# Nanobody mutations against an ABC transporter domain

The target was an ABC transporter domain-containing protein from Actinomycetota.

Target sequence: MTPLIRLTGVRKTLKGQEEPRTILDGVHLTVHSGDSIAILGRSGSGKSTLLSVIGLFDRPDSGEYLLGERDITRVPERKAAALRSAEFGFVFQRFFLLKHLSAAQNVAMALVNGQGWLPRRKRRAQVLAALDRVGIAHLAKHKPPRLSGGEQQRVAIARALVREPRILLADEPTGALDTETGNLVVEVLRSTTDQGCGLVLVTHDRDHAAKMGRVLTLSDGLLHPTAGRVVV

Starting nanobody sequence: EVQLVESGGGLVQPGGSLTLSCAASGSTFGPYYMAWYRQAPGKKRELVAGIGFDGITEYMDSVKGRFTISRDNAKNSVYLQMNSLRAEDTAVYYCAAIHMLGSDKYYWGQGTLVTVSS

Modelled complex:
Amino acid sequence: MTPLIRLTGVRKTLKGQEEPRTILDGVHLTVHSGDSIAILGRSGSGKSTLLSVIGLFDRPDSGEYLLGERDITRVPERKAAALRSAEFGFVFQRFFLLKHLSAAQNVAMALVNGQGWLPRRKRRAQVLAALDRVGIAHLAKHKPPRLSGGEQQRVAIARALVREPRILLADEPTGALDTETGNLVVEVLRSTTDQGCGLVLVTHDRDHAAKMGRVLTLSDGLLHPTAGRVVV
Amino acid sequence: EVQLVESGGGLVQPGGSLTLSCAASGSTFGPYYMAWYRQAPGKKRELVAGIGFDGITEYMDSVKGRFTISRDNAKNSVYLQMNSLRAEDTAVYYCAAIHMLGSDKYYWGQGTLVTVSS
Repeated sequence: MTPLIRLTGVRKTLKGQEEPRTILDGVHLTVHSGDSIAILGRSGSGKSTLLSVIGLFDRPDSGEYLLGERDITRVPERKAAALRSAEFGFVFQRFFLLKHLSAAQNVAMALVNGQGWLPRRKRRAQVLAALDRVGIAHLAKHKPPRLSGGEQQRVAIARALVREPRILLADEPTGALDTETGNLVVEVLRSTTDQGCGLVLVTHDRDHAAKMGRVLTLSDGLLHPTAGRVVV
Repeated sequence: EVQLVESGGGLVQPGGSLTLSCAASGSTFGPYYMAWYRQAPGKKRELVAGIGFDGITEYMDSVKGRFTISRDNAKNSVYLQMNSLRAEDTAVYYCAAIHMLGSDKYYWGQGTLVTVSS
């Protein structure tokens, strides 16, 4: 079975300071359809750098990155932007919702970028289905100031899912949320893999990581299996 | 890690136009939220316009419809097209960036002066 993505020996060094600093030092990662993977790590361990490489915001300095069977290690920015729009969904700790637009309108903004022409009725149905997947279709007309933090994050997840990406990348998606709300958001994220999407969740929260099928730790520029029990 | 250099400021008459540019170096462009701020003499620095890695934009009310922010990730650049300039738009304009993945640190440029005067 061909993985959705495969990183092999990926290295990344930050430049622009007097001394280069190696952040990723030979990272290996394989994500299959339906996988849920948590990546733990201390602040400054390189989790954001790793997500940036996976999301095609940065190129690795060396190593290999495959999307399916395609080598995408060094695609130019125009191609990277097209791949980001078609293949990936992104969920951020800061929601980045437009406060003057309703939940439905925020989700619809994802359909404007890079997608071909769709009839207006099809776009609306797609948006409502995405909101329904995250349990907030009844709030479709509400604007972010009228939504709780957890509801705003569900809108952001629906926005990330509306193009039906193959891979969902979530960066500290519960960092701005209280514990109970954060637990509910993680359950929503975990459920996105039921239809074949691969999930990569970056977090420092061990309880949220434990809900994923695989738990890895980024340390000293390398990904390691995390000691302890893995819950599938 | 990111260094920002603004350009394009200058003296312009009311009703005129300017394009500000901000070139980023050091790190690759995106997933940065990029923004233009301005600071008039004796006033606090205020957000003028912002743009996410996906191209989604926001504007302060007083510039909406007159200013347009855009970005070119291939050139590591962000732009502010300023039309229908008014005297109250006179300020030092700063480019700012914040990494959308796990960072609260803003990076700032040195600023470029825009003067709107008859």

All structures and binding outcomes were computed predictions, not measurements.

## 1. p.Phe29Ile, p.Ile98Val, p.Gly102Arg

In the starting nanobody, Phe29 grazed target Phe57, Ile98 lay against target Arg94, and the Gly102 backbone hydrogen-bonded to target Asp171. The triple mutant ranked worse and was dropped. It could not be placed reliably, leaving the cause unresolved.

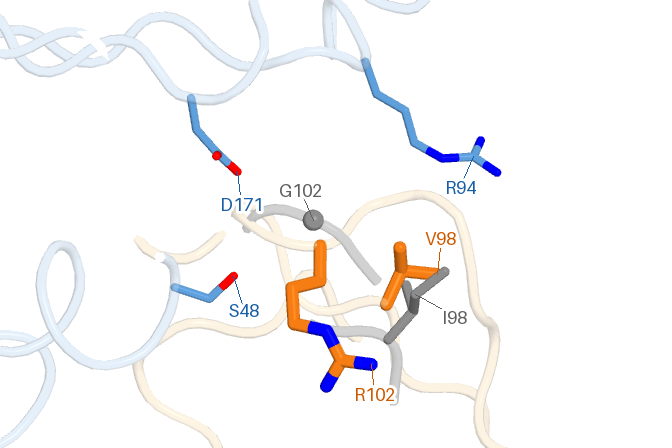
Mutations p.Gly102Arg and p.Ile98Val (old side chains gray, new orange) with target Ser48, Arg94 and Asp171 (blue). Each close-up shows one of several predicted models, with close polar atoms joined by dashes; a bond that most other predictions lack is treated as absent in the text.

## 2. p.Leu101His

CDR3 Leu101 contacted target Leu51, Ser52, Phe92 and Asp171, and its backbone hydrogen-bonded to target Ser48. Histidine ranked worse, leaving the baseline unchanged. No dependable pose emerged, but a polar ring may have suited this partly hydrophobic patch poorly.

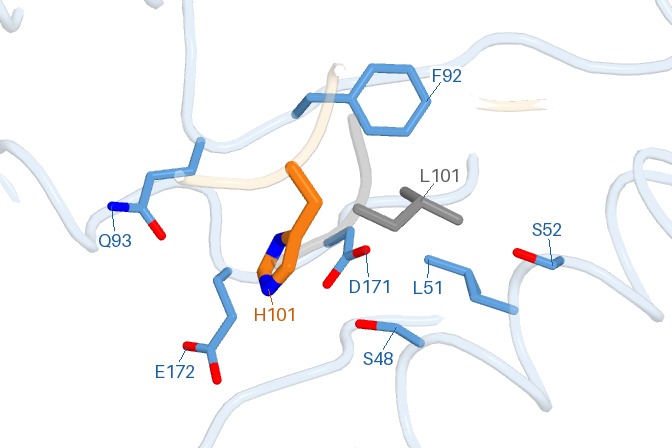
Mutation p.Leu101His with target Leu51, Phe92 and Asp171.

## 3. p.Gly52Leu

CDR2 Gly52 had no consistent target contact. With leucine, the design ranked better and became the baseline. Leu52 brushed target Phe96 and Leu98, perhaps covering more hydrophobic surface, although framework Asn73 stopped packing against target Glu77.

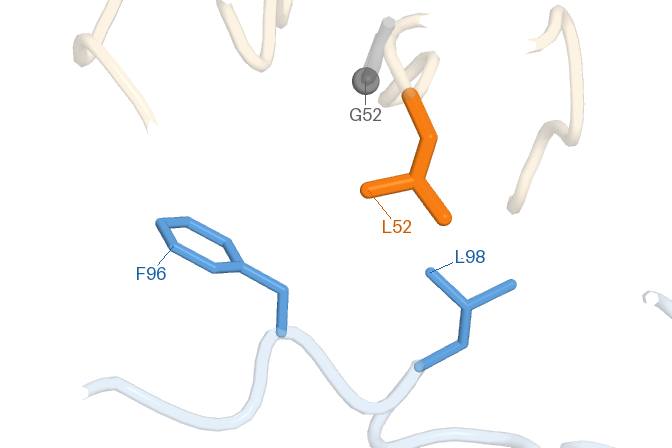
Mutation p.Gly52Leu with target Phe96 and Leu98.

## 4. p.Ile56Trp, p.Thr57Val

In CDR2, Ile56 rested on target Met109 and Thr57 grazed target Leu98. The pair ranked far worse and was discarded. Tryptophan may have been too bulky, but the pose was uncertain and neither mutation was tested alone.

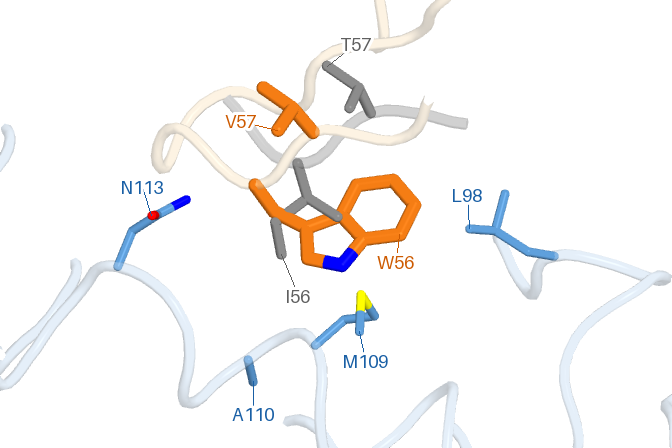
Mutations p.Ile56Trp and p.Thr57Val with target Leu98 and Met109.

## 5. p.Pro31Ser, p.Glu58Val, p.Asp104Gln

Binder Pro31 and Glu58 lay against target Phe57 and Leu98, respectively, while binder Asp104 skimmed target Arg94. This design ranked far worse than the baseline. With all three CDRs changed and no reliable pose, the loss went unexplained.

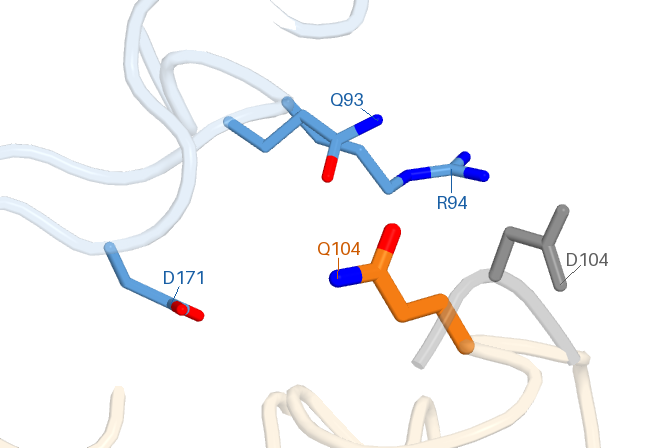
Mutation p.Asp104Gln, overlaid on the earlier pose, with target Gln93, Arg94 and Asp171.

## 6. p.Phe53Glu, p.Glu58Tyr

CDR2 Phe53 sat among target Phe57, Phe90 and Phe92, and binder Glu58 touched target Leu98. The double mutant ranked far worse and gave no trustworthy pose. Putting a charge in an aromatic cluster was a plausible cause, although Tyr58 could have contributed.

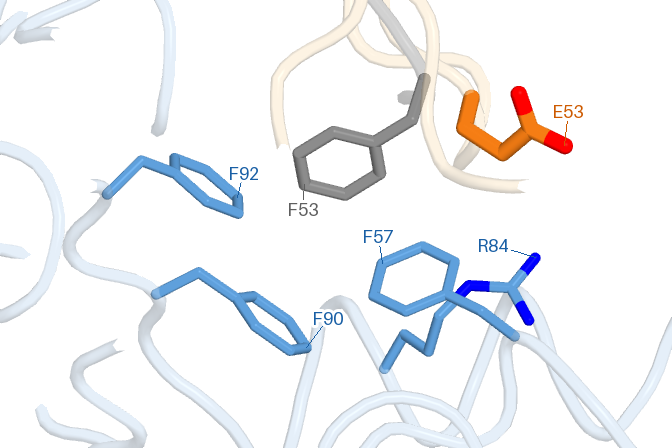
Mutation p.Phe53Glu with target Phe57, Phe90 and Phe92.

## 7. p.Phe29Ala, p.Ile98Tyr, p.Leu101Gly

Binder Phe29 lacked a stable contact, Ile98 touched target Arg94 and Phe96, and Leu101 occupied the patch around target Leu51 and Phe92. The combination ranked far better and became the baseline.

In a shifted pose, Ala29 met target Asp58 and the Gly101 backbone hydrogen-bonded to target Asp171, while Tyr98 had no consistent partner. CDR1 gained hydrogen bonds from Thr28 to target Lys12 and Asp58, and between the backbones of Gly30 and target Phe57. Binder Pro31, Ile56 and Glu58 lost their packing. Removing two large side chains may have let the loops reseat, but no mutation could be credited alone.

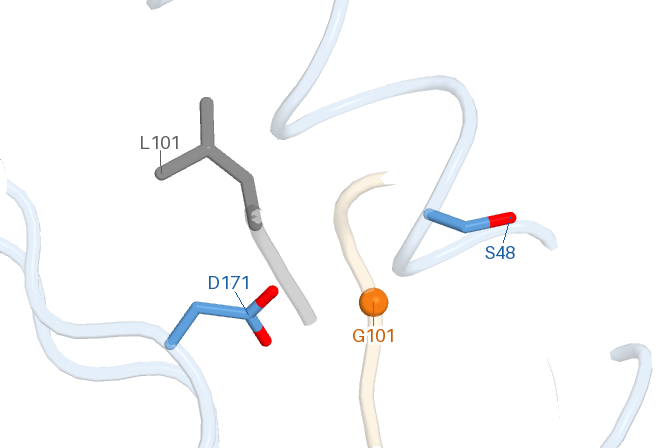
Mutation p.Leu101Gly, old binder overlaid on the new pose, with target Ser48 and Asp171.

## 8. p.Ala29Phe, p.Met100Leu, p.Ser103Gly

Binder Ala29 touched target Asp58, Met100 nestled against target Leu51, Phe57 and Phe90, and Ser103 grazed target Gln93. The design ranked far worse, so the baseline stood. The nanobody moved, placing Leu100 against target Phe92 and Phe96 and leaving Phe29 and Gly103 with marginal contacts. Losing the CDR1 hydrogen bonds to target Lys12 and Phe57 probably contributed.

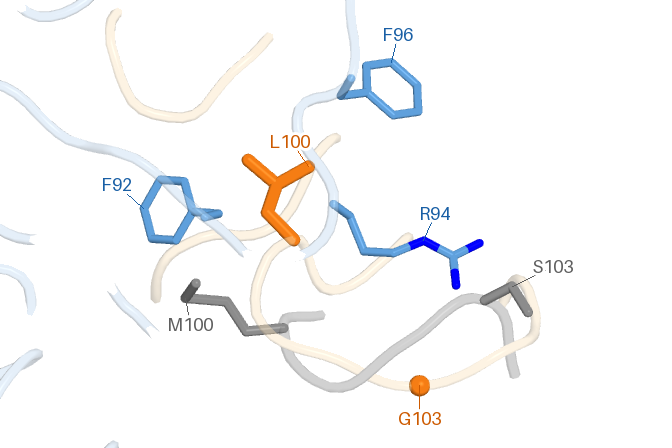
Mutations p.Met100Leu and p.Ser103Gly, old binder overlaid on the new pose, with target Phe92, Arg94 and Phe96.

## 9. p.Tyr32Phe, p.Phe53Ile, p.Tyr98Ile

Binder Tyr32 and Phe53 both engaged the target's phenylalanine cluster, whereas binder Tyr98 had no regular partner. Replacing all three ranked far worse. No convincing pose resulted, though losing the ring at position 53 may have weakened aromatic packing.

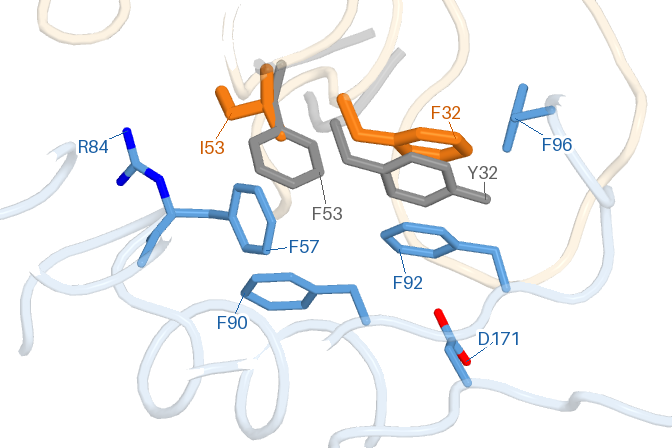
Mutations p.Tyr32Phe and p.Phe53Ile with target Phe57, Phe90, Phe92 and Phe96.

## 10. p.Ala29Tyr

CDR1 Ala29 contacted only target Asp58. Tyrosine ranked worse and was not kept. It reached target Leu56 through Arg59, Glu77 and Ala80, hydrogen-bonding to target Arg59 and the Val75 backbone. However, the pose shifted and the bonds to target Lys12 and Phe57 disappeared, which may have outweighed these gains.

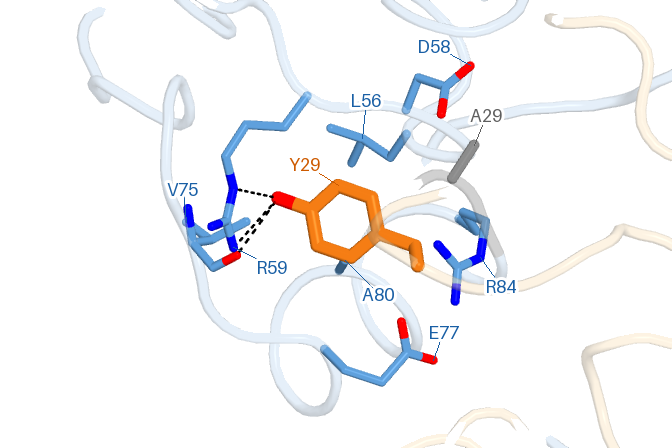
Mutation p.Ala29Tyr, old binder overlaid on the new pose, with target Asp58, Arg59 and Val75.

## 11. p.Ala29Gln, p.Gly101Thr

Binder Ala29 lay against target Asp58, and the Gly101 backbone bonded to target Asp171. This pair ranked far worse than the baseline. In an altered pose, both new residues touched target Asp58, and Gln29 also met target Phe57. The added bulk possibly displaced the loops, costing binder Thr28 both hydrogen bonds.

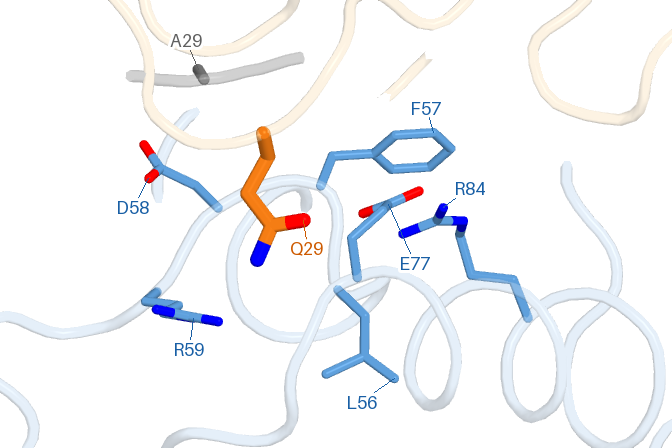
Mutation p.Ala29Gln, old binder overlaid on the new pose, with target Phe57 and Asp58.

## 12. p.Ala29Ser

This mutation added a hydroxyl to binder Ala29, beside target Asp58. It ranked far worse, and alanine stayed. Ser29 kept the contact and added a backbone hydrogen bond to the same aspartate, so the contacts did not explain the drop.

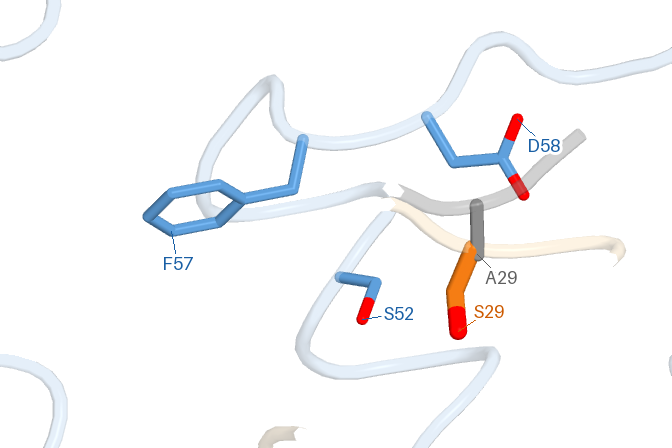
Mutation p.Ala29Ser with target Ser52, Phe57 and Asp58.

## 13. p.Ala29Lys

Lysine introduced a positive charge where binder Ala29 touched the acidic target Asp58. The result ranked worse than the baseline. Lys29 hydrogen-bonded to target Ser48 and lay along target Ser52 and Asp58 without forming a salt bridge. Binder Glu58 lost its salt bridge to target Arg94, one possible cost.

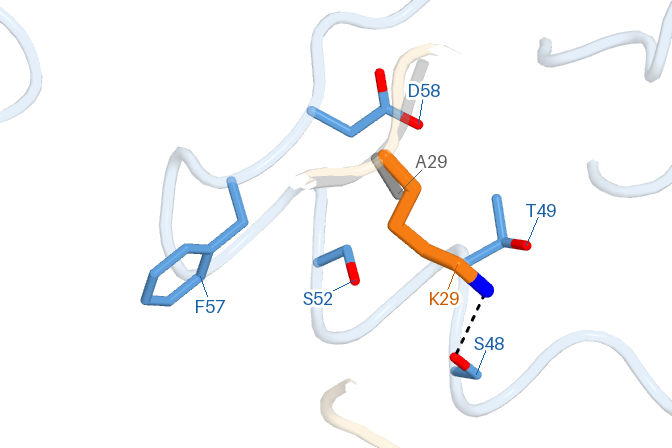
Mutation p.Ala29Lys with target Ser48, Ser52 and Asp58.

## 14. p.Thr28Ile, p.Tyr98Ile, p.Ser103Gly

Binder Thr28 hydrogen-bonded to target Lys12 and Asp58, while binder Tyr98 and Ser103 made little or no contact. Ranking far worse, the design was dropped. The pose changed, with Ile98 against target Arg94 and Phe96, and Ile28 and Gly103 disengaged. Losing the threonine hydroxyl may have unseated CDR1, although that mutation was not isolated.

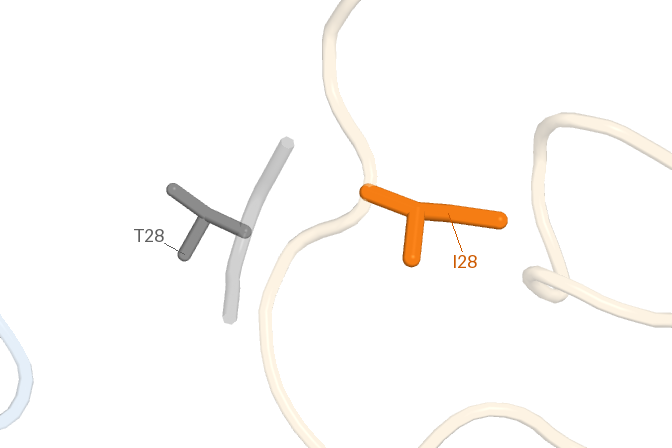
Mutation p.Thr28Ile, with the old binder overlaid on the new pose.

## 15. p.Gly30Ile, p.Ser103Gly

CDR1 Gly30 shared a backbone hydrogen bond with target Phe57, and CDR3 Ser103 brushed target Gln93. The pair ranked better and became the baseline. Ile30 preserved the bond and added packing against that phenylalanine. Binder Tyr32, Ile56 and Glu58 gained contacts with target Phe90, Met109 and Leu98, respectively, while some contacts with target Phe92 and Arg94 lapsed. Greater hydrophobic coverage was a likely benefit, but either mutation could have been responsible.

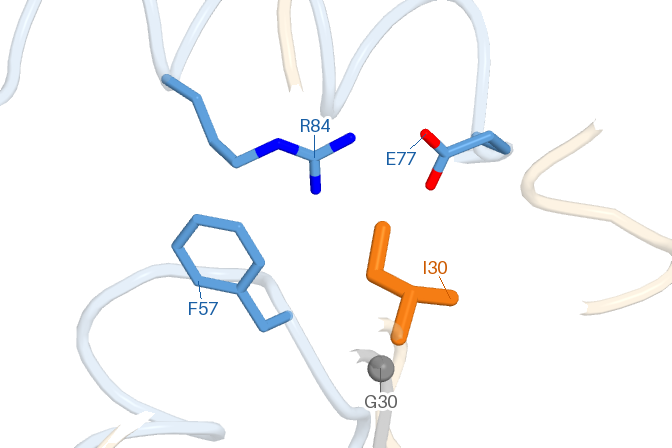
Mutation p.Gly30Ile with target Phe57, Glu77 and Arg84.

## 16. p.Ala29Phe

Binder Ala29 still rested on target Asp58. Phenylalanine ranked worse and was set aside. Its ring found no additional partner, suggesting that the extra hydrophobic bulk offered little beside a carboxylate.

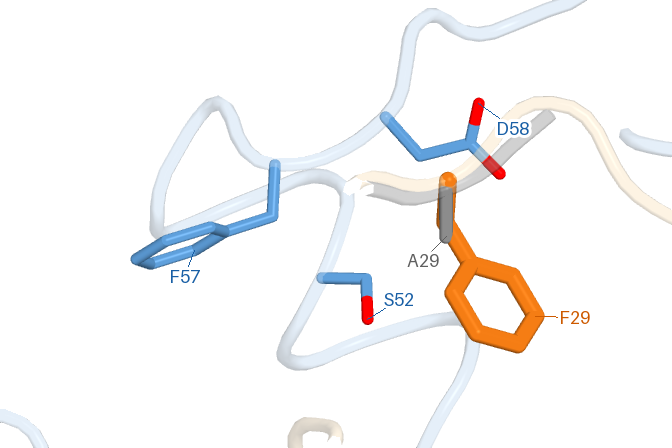
Mutation p.Ala29Phe with target Ser52, Phe57 and Asp58.

## 17. p.Ile30Trp, p.Tyr32Phe

In CDR1, Ile30 packed against target Phe57, and Tyr32 against target Phe57, Phe90, Phe92 and Phe96. The design ranked worse. Phe32 retained those partners, while Trp30 kept the backbone bond but packed against target Glu77 and Arg84 instead. It may have displaced framework Asn73, which lost its contacts with target Glu77.

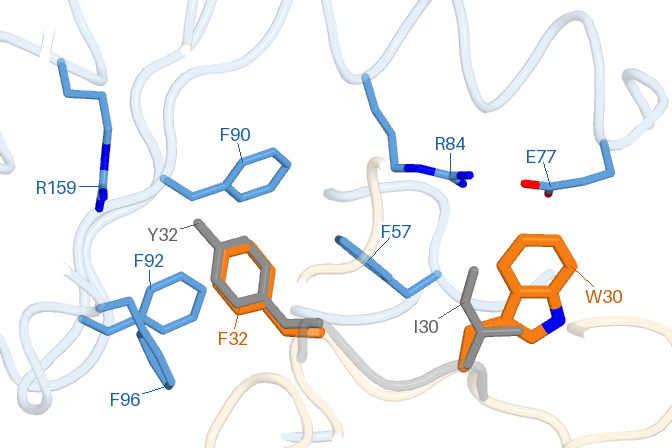
Mutations p.Ile30Trp and p.Tyr32Phe with target Phe57, Glu77, Arg84 and Phe92.

## Final design and predicted preferences

Design 15 was the best overall, ranking far better than the start, with a confidently predicted interface. It carried p.Phe29Ala, p.Gly30Ile, p.Gly52Leu, p.Ile98Tyr, p.Leu101Gly and p.Ser103Gly.

Final sequence: EVQLVESGGGLVQPGGSLTLSCAASGSTAIPYYMAWYRQAPGKKRELVAGILFDGITEYMDSVKGRFTISRDNAKNSVYLQMNSLRAEDTAVYYCAAYHMGGGDKYYWGQGTLVTVSS

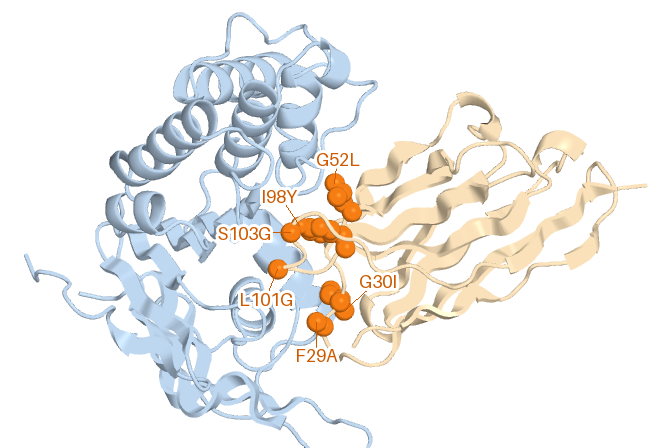
The final complex, with the target pale blue, the binder pale orange and side chains differing from the start as orange spheres.

The predictions favored covering target Phe57, Phe90, Phe92 and Phe96 with the binder's aromatic Tyr32, Phe53 and Tyr98 and nonpolar Ile30, Leu52 and Met100, plus binder Ile56 against target Met109. Around this core, they favored hydrogen bonds from binder Thr28 to target Lys12 and Asp58, from the Ile30 backbone to target Phe57, and from the compact Gly101 to target Ser48 and Asp171. Many of these preferences rested on combined mutations.

Single mutations supported leucine over glycine at binder position 52, and alanine over serine, lysine, phenylalanine and tyrosine at 29, even where these made more contacts. The predictions disfavored histidine at 101, as well as combinations that removed the hydroxyl at 28 or the ring at 53, or put tryptophan at 30 or 56.